The starting design is a 66-residue minibinder against an N-acetyltransferase from Acetobacter.

Target sequence: MSEIPSLETERLLLHAPCRKDFEEFTVMRADPIVARYTSRQPEDGNATWRRLLHYRGLWGIMGFGFWMVREKQTGQFAGTIGFNEAHRGVTPSMDGISEAGWVLASWCHGKGFATEGVKAACVWLDSETPYRRSVCIIAPQNKASVRVAEKNGFTLFTKTTFMKEEVLMFARQAAEP

Starting design: VPPNFRDFWSKEEIYQVLSEKASDFMGSGPSEEDRKKAASLLSEFKDSDDEDEQNRAAQKLAKLVN

In silico complex, binder last:
């Protein structure tokens, strides 16, 4: 049985999703500031529980998934960063291409944590998996996440529609060995 | 490393997406020069049989029309 890897950055620990993360994860997902660009409404605990199981389950099925993110100095829950295989029905299709995603707690905003954590996640994906290509989907008004994507080598390909909303699709490719 | 869009999507998939964006841009773009540039890049993409040339045209076109 393969263990889910832990990643360490200058300020962050990215670790496997565990049951003990559930309460802190729920608090973040219920935060209206966080929900503005994700579910458009705060999540309830039931929905967050299913998301925690999904995030953990990806590791078993795909060999990648999401990490829980914590500040190293304090242990404080900072959010989630990772990769999904989503069958979203967008054009062009992203089926079979890993999708990067990140959601940080509101206290993390403006500290560069998303950029730092996404960089570590992408380095891991490139070195430890066969997945050379990734995409991300970002609402155009989410300027902070657009900057995080750009700083991590994601390039805008197109604007598309997801759930009747305009979203930006970015692409990123690992360098050839 | 910049993504090579042809490693992600087929010529046909890229054309479907970018031709629609280019068409919208040609009808209402900021200047006649930019509108002609979009048309030229779309034709360059469509007429090329080389994946690297297709990617270069797609990159420039996506940057212009998005």
């Amino acid at each position: 049985m393969s263990e889910i890897p832990s990643l360490e950055t200058e300020r962050l620990l990215l670790h496997a999703p565990c049951r003990k993360d559930f309460e802190e994860f729920t608090v973040m997902r219920a935060d209206p500031i966080v929900a503005r660009y994700t579910s458009r409404q705060p999540e309830d605990g039931n929905a967050t529980w299913r998301r925690l199981l999904h995030y953990r389950g990806l590791w078993g099925i795909m060999g990648f998934g999401f990490w829980m993110v914590r500040e190293k100095q304090t242990g404080q829950f900072a959010g989630t960063i990772g990769f999904n295989e989503a069958h979203r029905g967008v054009t062009p299709s992203m089926d079979g291409i890993s999708e990067a995603g990140w959601v940080l707690a509101s206290w993390c905003h403006g500290k560069g944590f998303a950029t730092e954590g996404v960089k570590a996640a992408c380095v891991w994906l490139d070195s430890e998996t066969p997945y050379r290509r990734s995409v991300c989907i970002i609402a155009p008004q989410n300027k902070a996440s657009v900057r995080v994507a750009e700083k991590n080598g994601f390039t805008l390909f197109t604007k598309t529609t997801f759930m009747k909303e305009e979203v930006l699709m970015f692409a990123r490719q690992a360098a050839e060995p | 490393v910049p993504p090579n869009f042809r490693d992600f999507w087929s010529k046909e998939e890229i054309y479907q997406v970018l031709s629609e964006k280019a068409s919208d841009f040609m009808g209402s773009g900021p200047s006649e020069e930019d509108r002609k540039k979009a048309a030229s890049l779309l034709s360059e993409f469509k007429d090329s049989d080389d994946e690297d040339e297709q990617n270069r045209a797609a990159q420039k076109l996506a940057k212009l029309v998005n």

All structures and binding effects described here are computed, not measured, and may be mistaken.

The binder lies across several target strands and their neighbouring loops. In its N-terminal loop, V1 touches target A175, P3 rests on target T155 and A171, and N4 and D7 form hydrogen bonds to target Q173. The same loop sets F5, F8 and W9 against a largely nonpolar surface that includes target I97, V135 and F157. Binder I14, V17 and L18, on the first helix, also gather around target F157, while the C-terminal N66 lies along the same strand. This design is the first reference, and any variant predicted to bind better takes over that role.

## Design 1: F8E

Following F8E, predicted affinity for the target falls far below that of the reference. Binder F8 normally reaches from the loop to target I97, R133, V135, A171 and Q173. With glutamate there, the binder cannot be placed reliably. A negative charge might seem a good partner for target R133, but the loss of a broad nonpolar ring probably outweighs any such attraction.

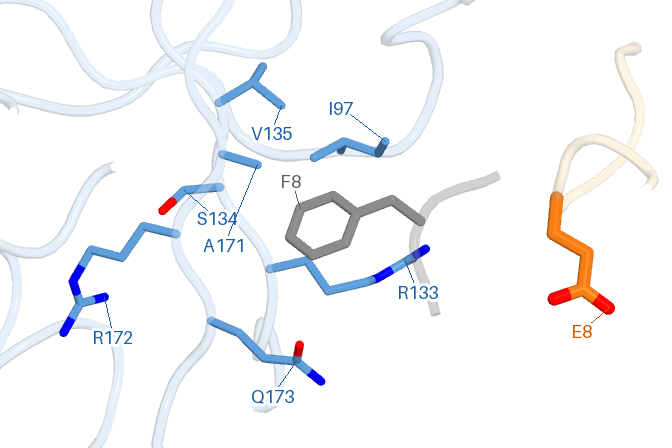
F8E laid onto the earlier design's pose, with the old side chain in gray, the new one in orange, and target residues including I97, R133, V135 and A171 in blue. Throughout, dashed lines are the polar contacts of just the one model drawn; the text follows the consensus of the predictions, so the two can differ.

## Design 2: F5S

Variant F5S behaves in the prediction as a severely compromised binder. In the reference, this loop phenylalanine leans on target F157, whereas the serine variant has no dependable binding arrangement. A small hydroxyl side chain offers little to an aromatic partner, so the likely cost is the packing between the rings.

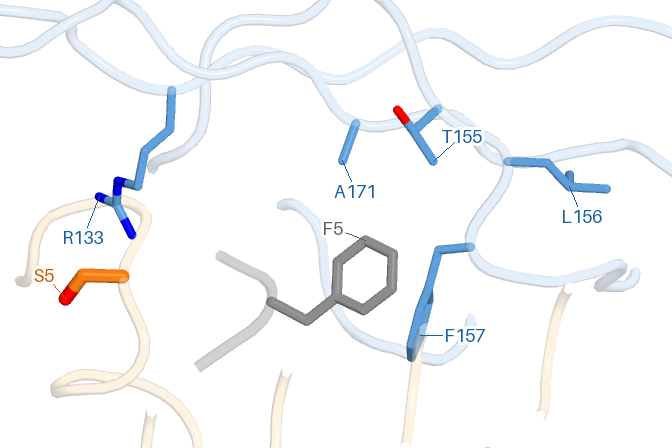
F5S superimposed on the earlier design's pose, near target T155, F157 and A171.

## Design 3: W9H

Put simply, W9H is expected to make the binder stick much less tightly. Binder W9 spreads from the loop over target P92, I97, V135, F157 and M169, and hydrogen-bonds to the backbone of target S93. No trustworthy complex emerges with histidine. Although it keeps an aromatic ring and a possible hydrogen-bond donor, it is presumably too small and polar to cover this surface.

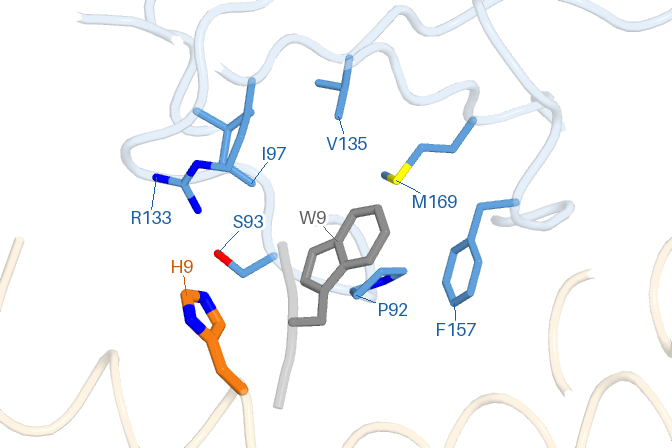
W9H laid onto the earlier design's pose, among target P92, S93, I97, V135, F157 and M169.

## Design 4: W9A

Once W9A is introduced, the modelled interaction weakens sharply. Cutting tryptophan back to a methyl group removes both the ring system that covers the target's nonpolar patch and the NH that bonds to target S93. The binder's position becomes uncertain, and this substitution cannot tell us which loss matters more.

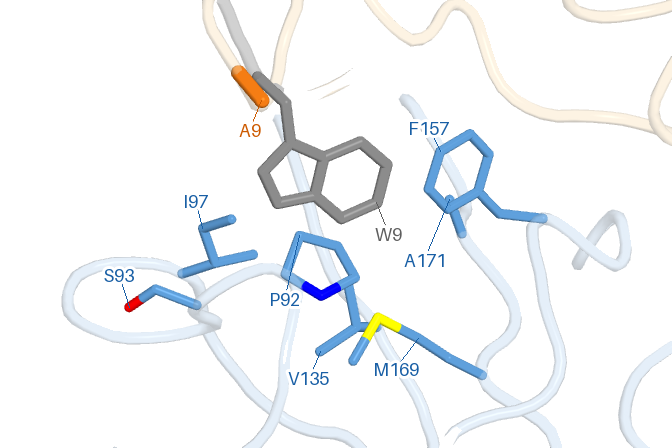
W9A overlaid on the earlier design's pose, with target P92, S93, V135, F157 and M169.

## Design 5: F8V

Computed affinity drops steeply after F8V. Valine is nonpolar, yet it yields no reliable placement for the binder. Its short, branched side chain probably cannot bridge from target I97 and V135 to A171 and Q173 as phenylalanine does, which suggests that charge was not the only problem with F8E.

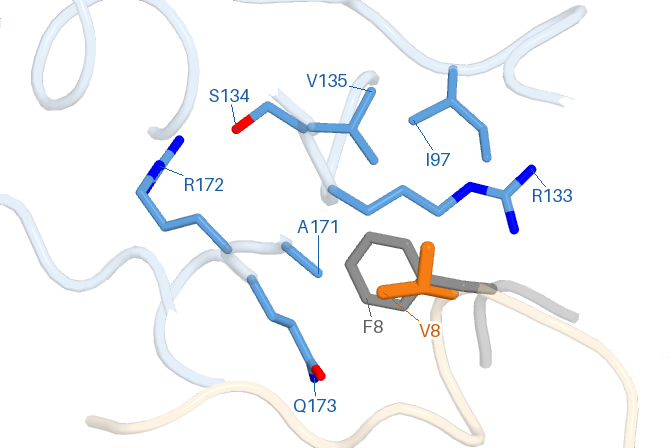
F8V shown with target I97, R133, V135, A171 and Q173.

## Design 6: F5I

The F5I variant is predicted to be a far poorer binder than the reference. It trades the ring that meets target F157 for a sizeable aliphatic side chain, and no convincing bound arrangement results. Taken with F5S, this suggests that position 5 depends on the shape or aromatic character of phenylalanine as well as on hydrophobicity.

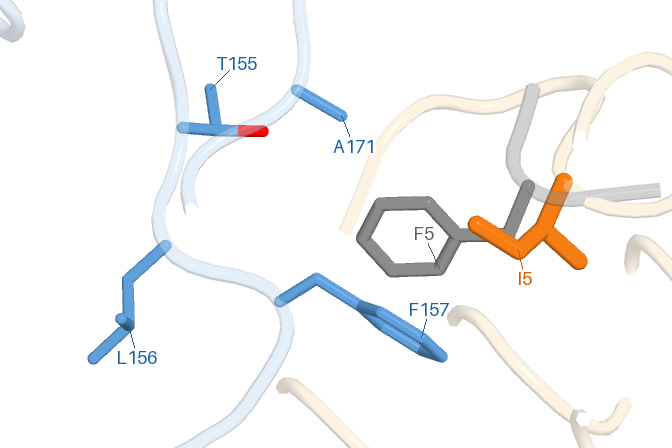
F5I beside target T155, L156, F157 and A171.

## Design 7: F8I

In short, F8I greatly loosens the binder's predicted hold. Here the new contacts can be read: binder I8 still touches target R133, but no longer reaches I97, V135, A171 or Q173. Binder F5 picks up a contact with target A171, which does not make up the difference. This supports the idea that position 8 needs the reach and flat face of the phenyl ring.

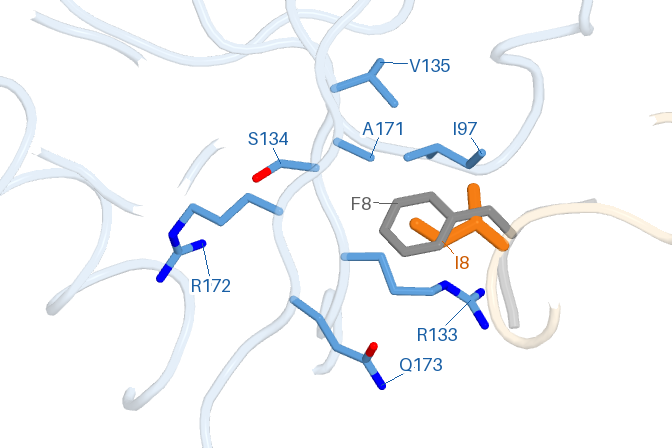
F8I among target I97, R133, V135, A171 and Q173.

## Design 8: W9M

With W9M in place, the computed interaction becomes much weaker. Methionine is flexible and chemically suited to target I97, V135 and M169, but the variant finds no well-defined position. Like histidine and alanine, it probably fails to reproduce tryptophan's combination of a broad, rigid surface and a donor aimed at the backbone of target S93.

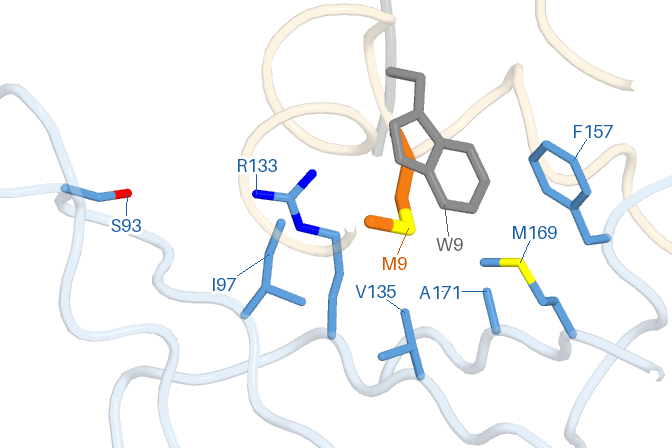
W9M with target S93, I97, V135, F157 and M169.

## Design 9: K21Q

Predicted affinity for the target increases following K21Q. Binder K21, on the first helix, only grazes target T158 and K159, whereas Q21 settles against K159. Replacing a positive charge with a neutral amide plausibly relieves repulsion between the lysines.

Contacts also appear elsewhere: binder F5 reaches target A171, binder A62 meets target F157, and binder N66 rests against target K159. The benefit may therefore come partly from closer seating of the whole binder. K21Q is carried forward, and this design becomes the reference.

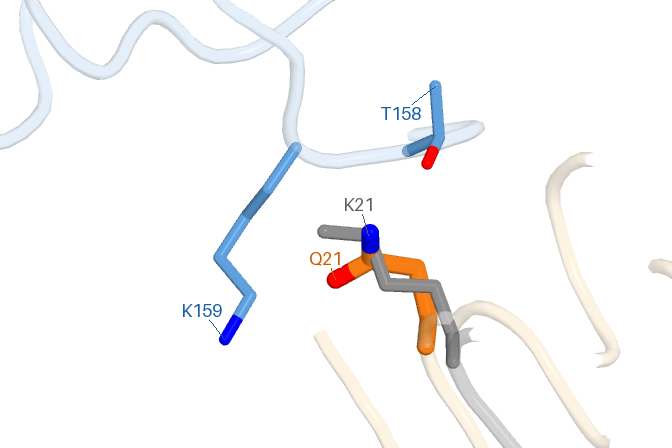
K21Q next to target T158 and K159.

## Design 10: V17Y

Variant V17Y is modelled as a badly impaired binder relative to the new reference. Binder V17 sits on the first helix, tucked against target P92, F157 and T158. With tyrosine, the complex is no longer predicted with confidence. A space that suits compact valine probably has too little room for a long, rigid ring.

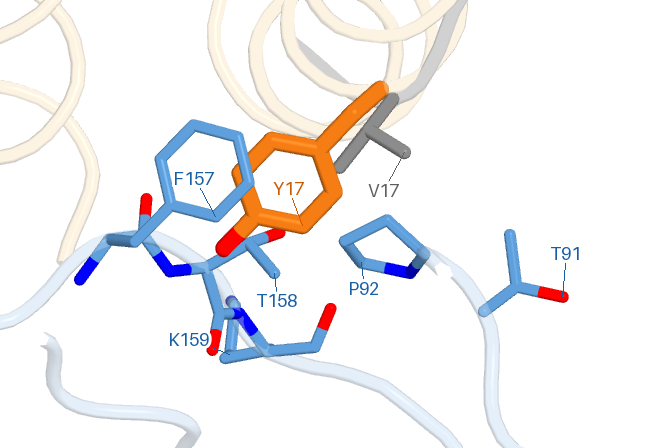
V17Y laid onto the earlier design's pose, near target T91, P92, F157 and T158.

## Design 11: N66I

Put simply, N66I is predicted to leave the binder sticking about as tightly as before. In the reference, the terminal N66 lies against target L156, T158 and K159 and hydrogen-bonds to the backbone of target F157 and K159. Isoleucine keeps the packing and loses those bonds, while binder V17 shifts its contact from target P92 to T91. Nonpolar contact may roughly repay the lost bonding. The substitution is not kept.

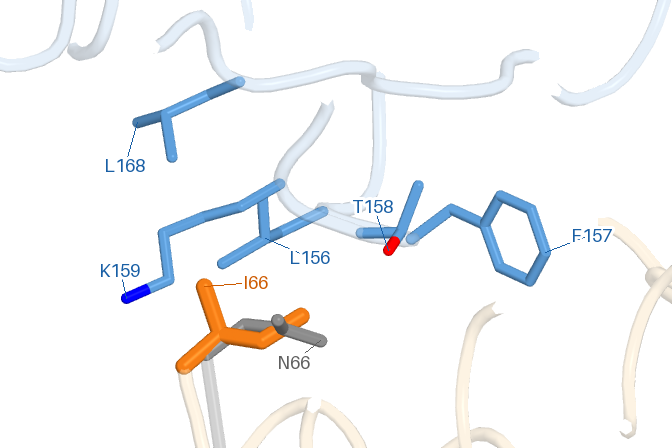
N66I alongside target L156, F157, T158 and K159.

## Design 12: P3R

Once P3R is introduced, the predicted interaction weakens greatly. Binder P3 fits against target T155, A171 and R172 in the reference, but the arginine variant cannot be positioned with any certainty. Proline may help hold the N-terminal loop in shape. Arginine would remove that restraint and bring a long, positive side chain near target R172, and either effect could contribute.

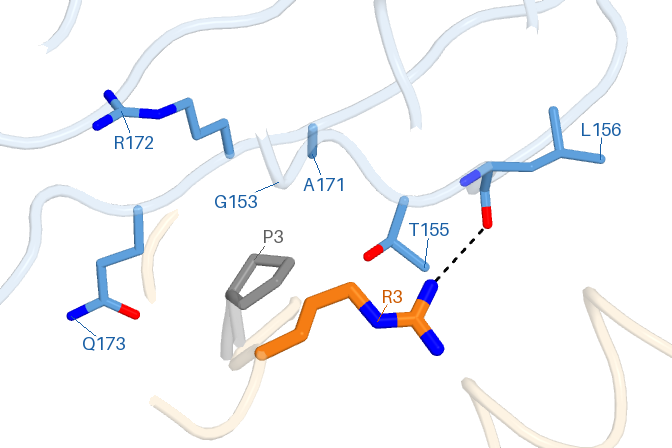
P3R with target T155, A171, R172 and Q173.

## Design 13: D7Y

Modelled affinity decreases heavily with D7Y. Binder D7 both touches and hydrogen-bonds to target Q173, and its backbone bonds to target R133. The tyrosine variant gives no reliable complex to inspect. A small acidic side chain seems well matched to this polar spot near an arginine, and a bulky ring may disturb the loop geometry that supports the bonds.

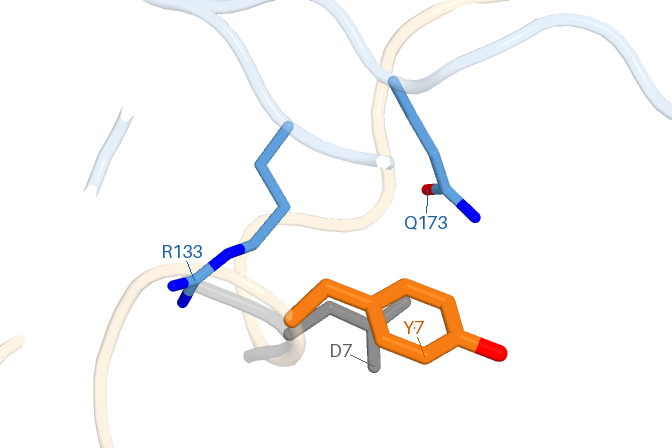
D7Y beside target R133 and Q173.

## Design 14: F8W

F8W gives a variant expected to bind far worse than the reference. Despite keeping an aromatic side chain, it has no credible placement on the target. The site lined by target I97, R133, V135, A171 and Q173 may be too tight for the larger indole. Since glutamate, valine and isoleucine also fare badly, a close shape match to phenylalanine is the simplest reading.

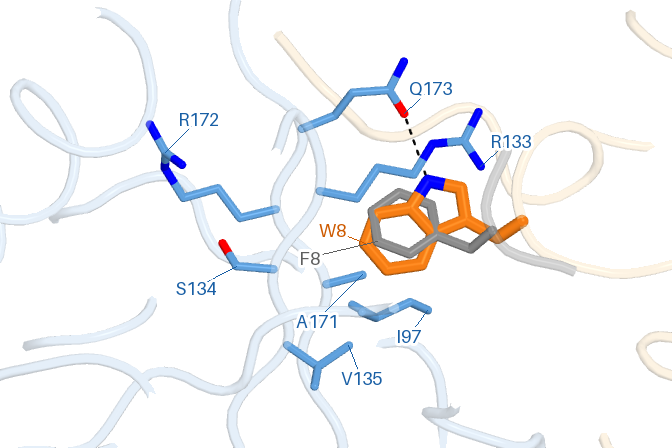
F8W among target I97, R133, V135, A171 and Q173.

## Design 15: Q59N

In plain terms, Q59N makes the binder stick less tightly in the prediction. Position 59 is on the binder's third helix, and both glutamine and the shorter asparagine only brush target T155. Elsewhere, binder N66 loses its packing against target K159. That could reflect a small shift of the C-terminal end, but the local contacts do not explain the decline.

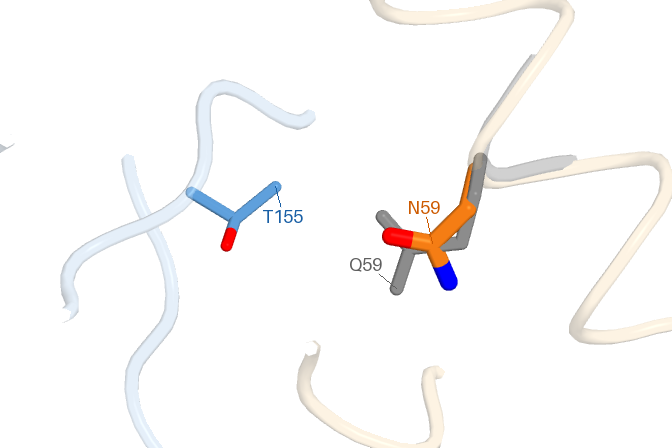
Q59N near target T155.

## Design 16: A62W

On introducing A62W, the computed interaction weakens drastically. Binder A62, also on the third helix, presents its methyl group to target F157, and the tryptophan variant has no dependable bound position. That target ring is already surrounded by binder F5, W9, I14, V17 and L18, so another large side chain probably crowds the interface or the binder's own fold.

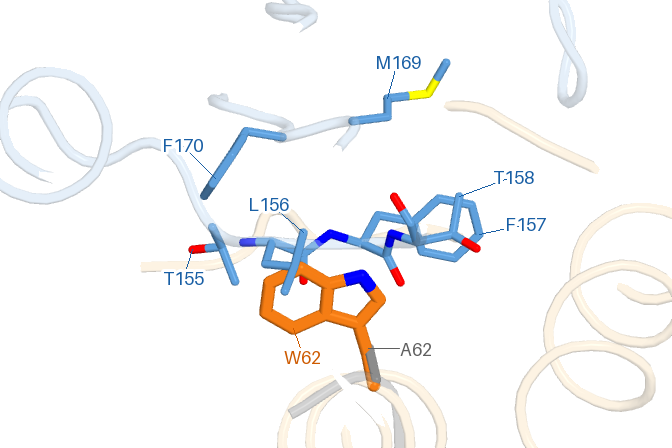
A62W superimposed on the earlier design's pose, with target L156, F157, T158 and M169.

## Design 17: N66V

Following N66V, predicted affinity rises above that of the reference. Binder V66 keeps the packing against target L156, T158 and K159 while giving up the hydrogen bonds to the target backbone. Isoleucine touches the same residues without a gain, so the contacts alone do not account for the difference. The smaller valine may simply fit more comfortably against this strand. N66V is kept.

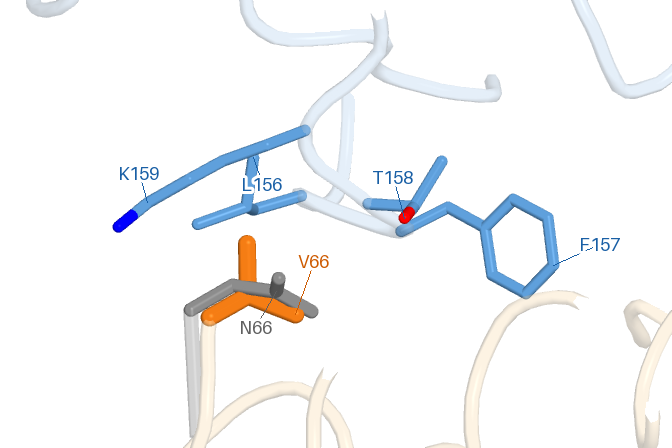
N66V alongside target L156, F157, T158 and K159.

## The resulting design and what the target favors

The best design combines K21Q and N66V. It is predicted to bind far better than the starting design, and its interface is modelled with confidence.

Final design: VPPNFRDFWSKEEIYQVLSEQASDFMGSGPSEEDRKKAASLLSEFKDSDDEDEQNRAAQKLAKLVV

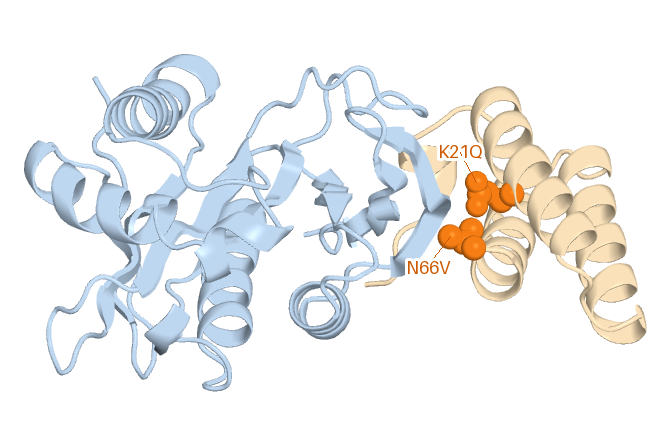
The whole final complex, with the target in pale blue, the binder in pale orange, and the changed side chains Q21 and V66 as orange spheres.

The predictions favor an aromatic N-terminal loop as the core of the interface: F5 against target F157 and A171, F8 in the site around target I97, R133 and V135, and W9 across the adjoining nonpolar patch with a hydrogen bond to target S93. Every replacement tried at these positions carries a large predicted penalty, even when hydrophobic or aromatic. Binder P3 and D7 also appear worth preserving, for compact packing and polar bonding respectively, although each is tested by only one substitution.

Around target F157, the predictions favor small nonpolar side chains at binder positions 17 and 62 over large rings. Binder I14 and L18 belong to the same cluster but are untested. Near target K159, they favor neutral glutamine over lysine at binder position 21, and valine over asparagine or isoleucine at position 66, where the hydrogen bonds to the target backbone appear dispensable. The changes they argue against are resizing the loop aromatics, adding bulk around target F157, shortening binder Q59, and placing positive charge beside target K159 or R172.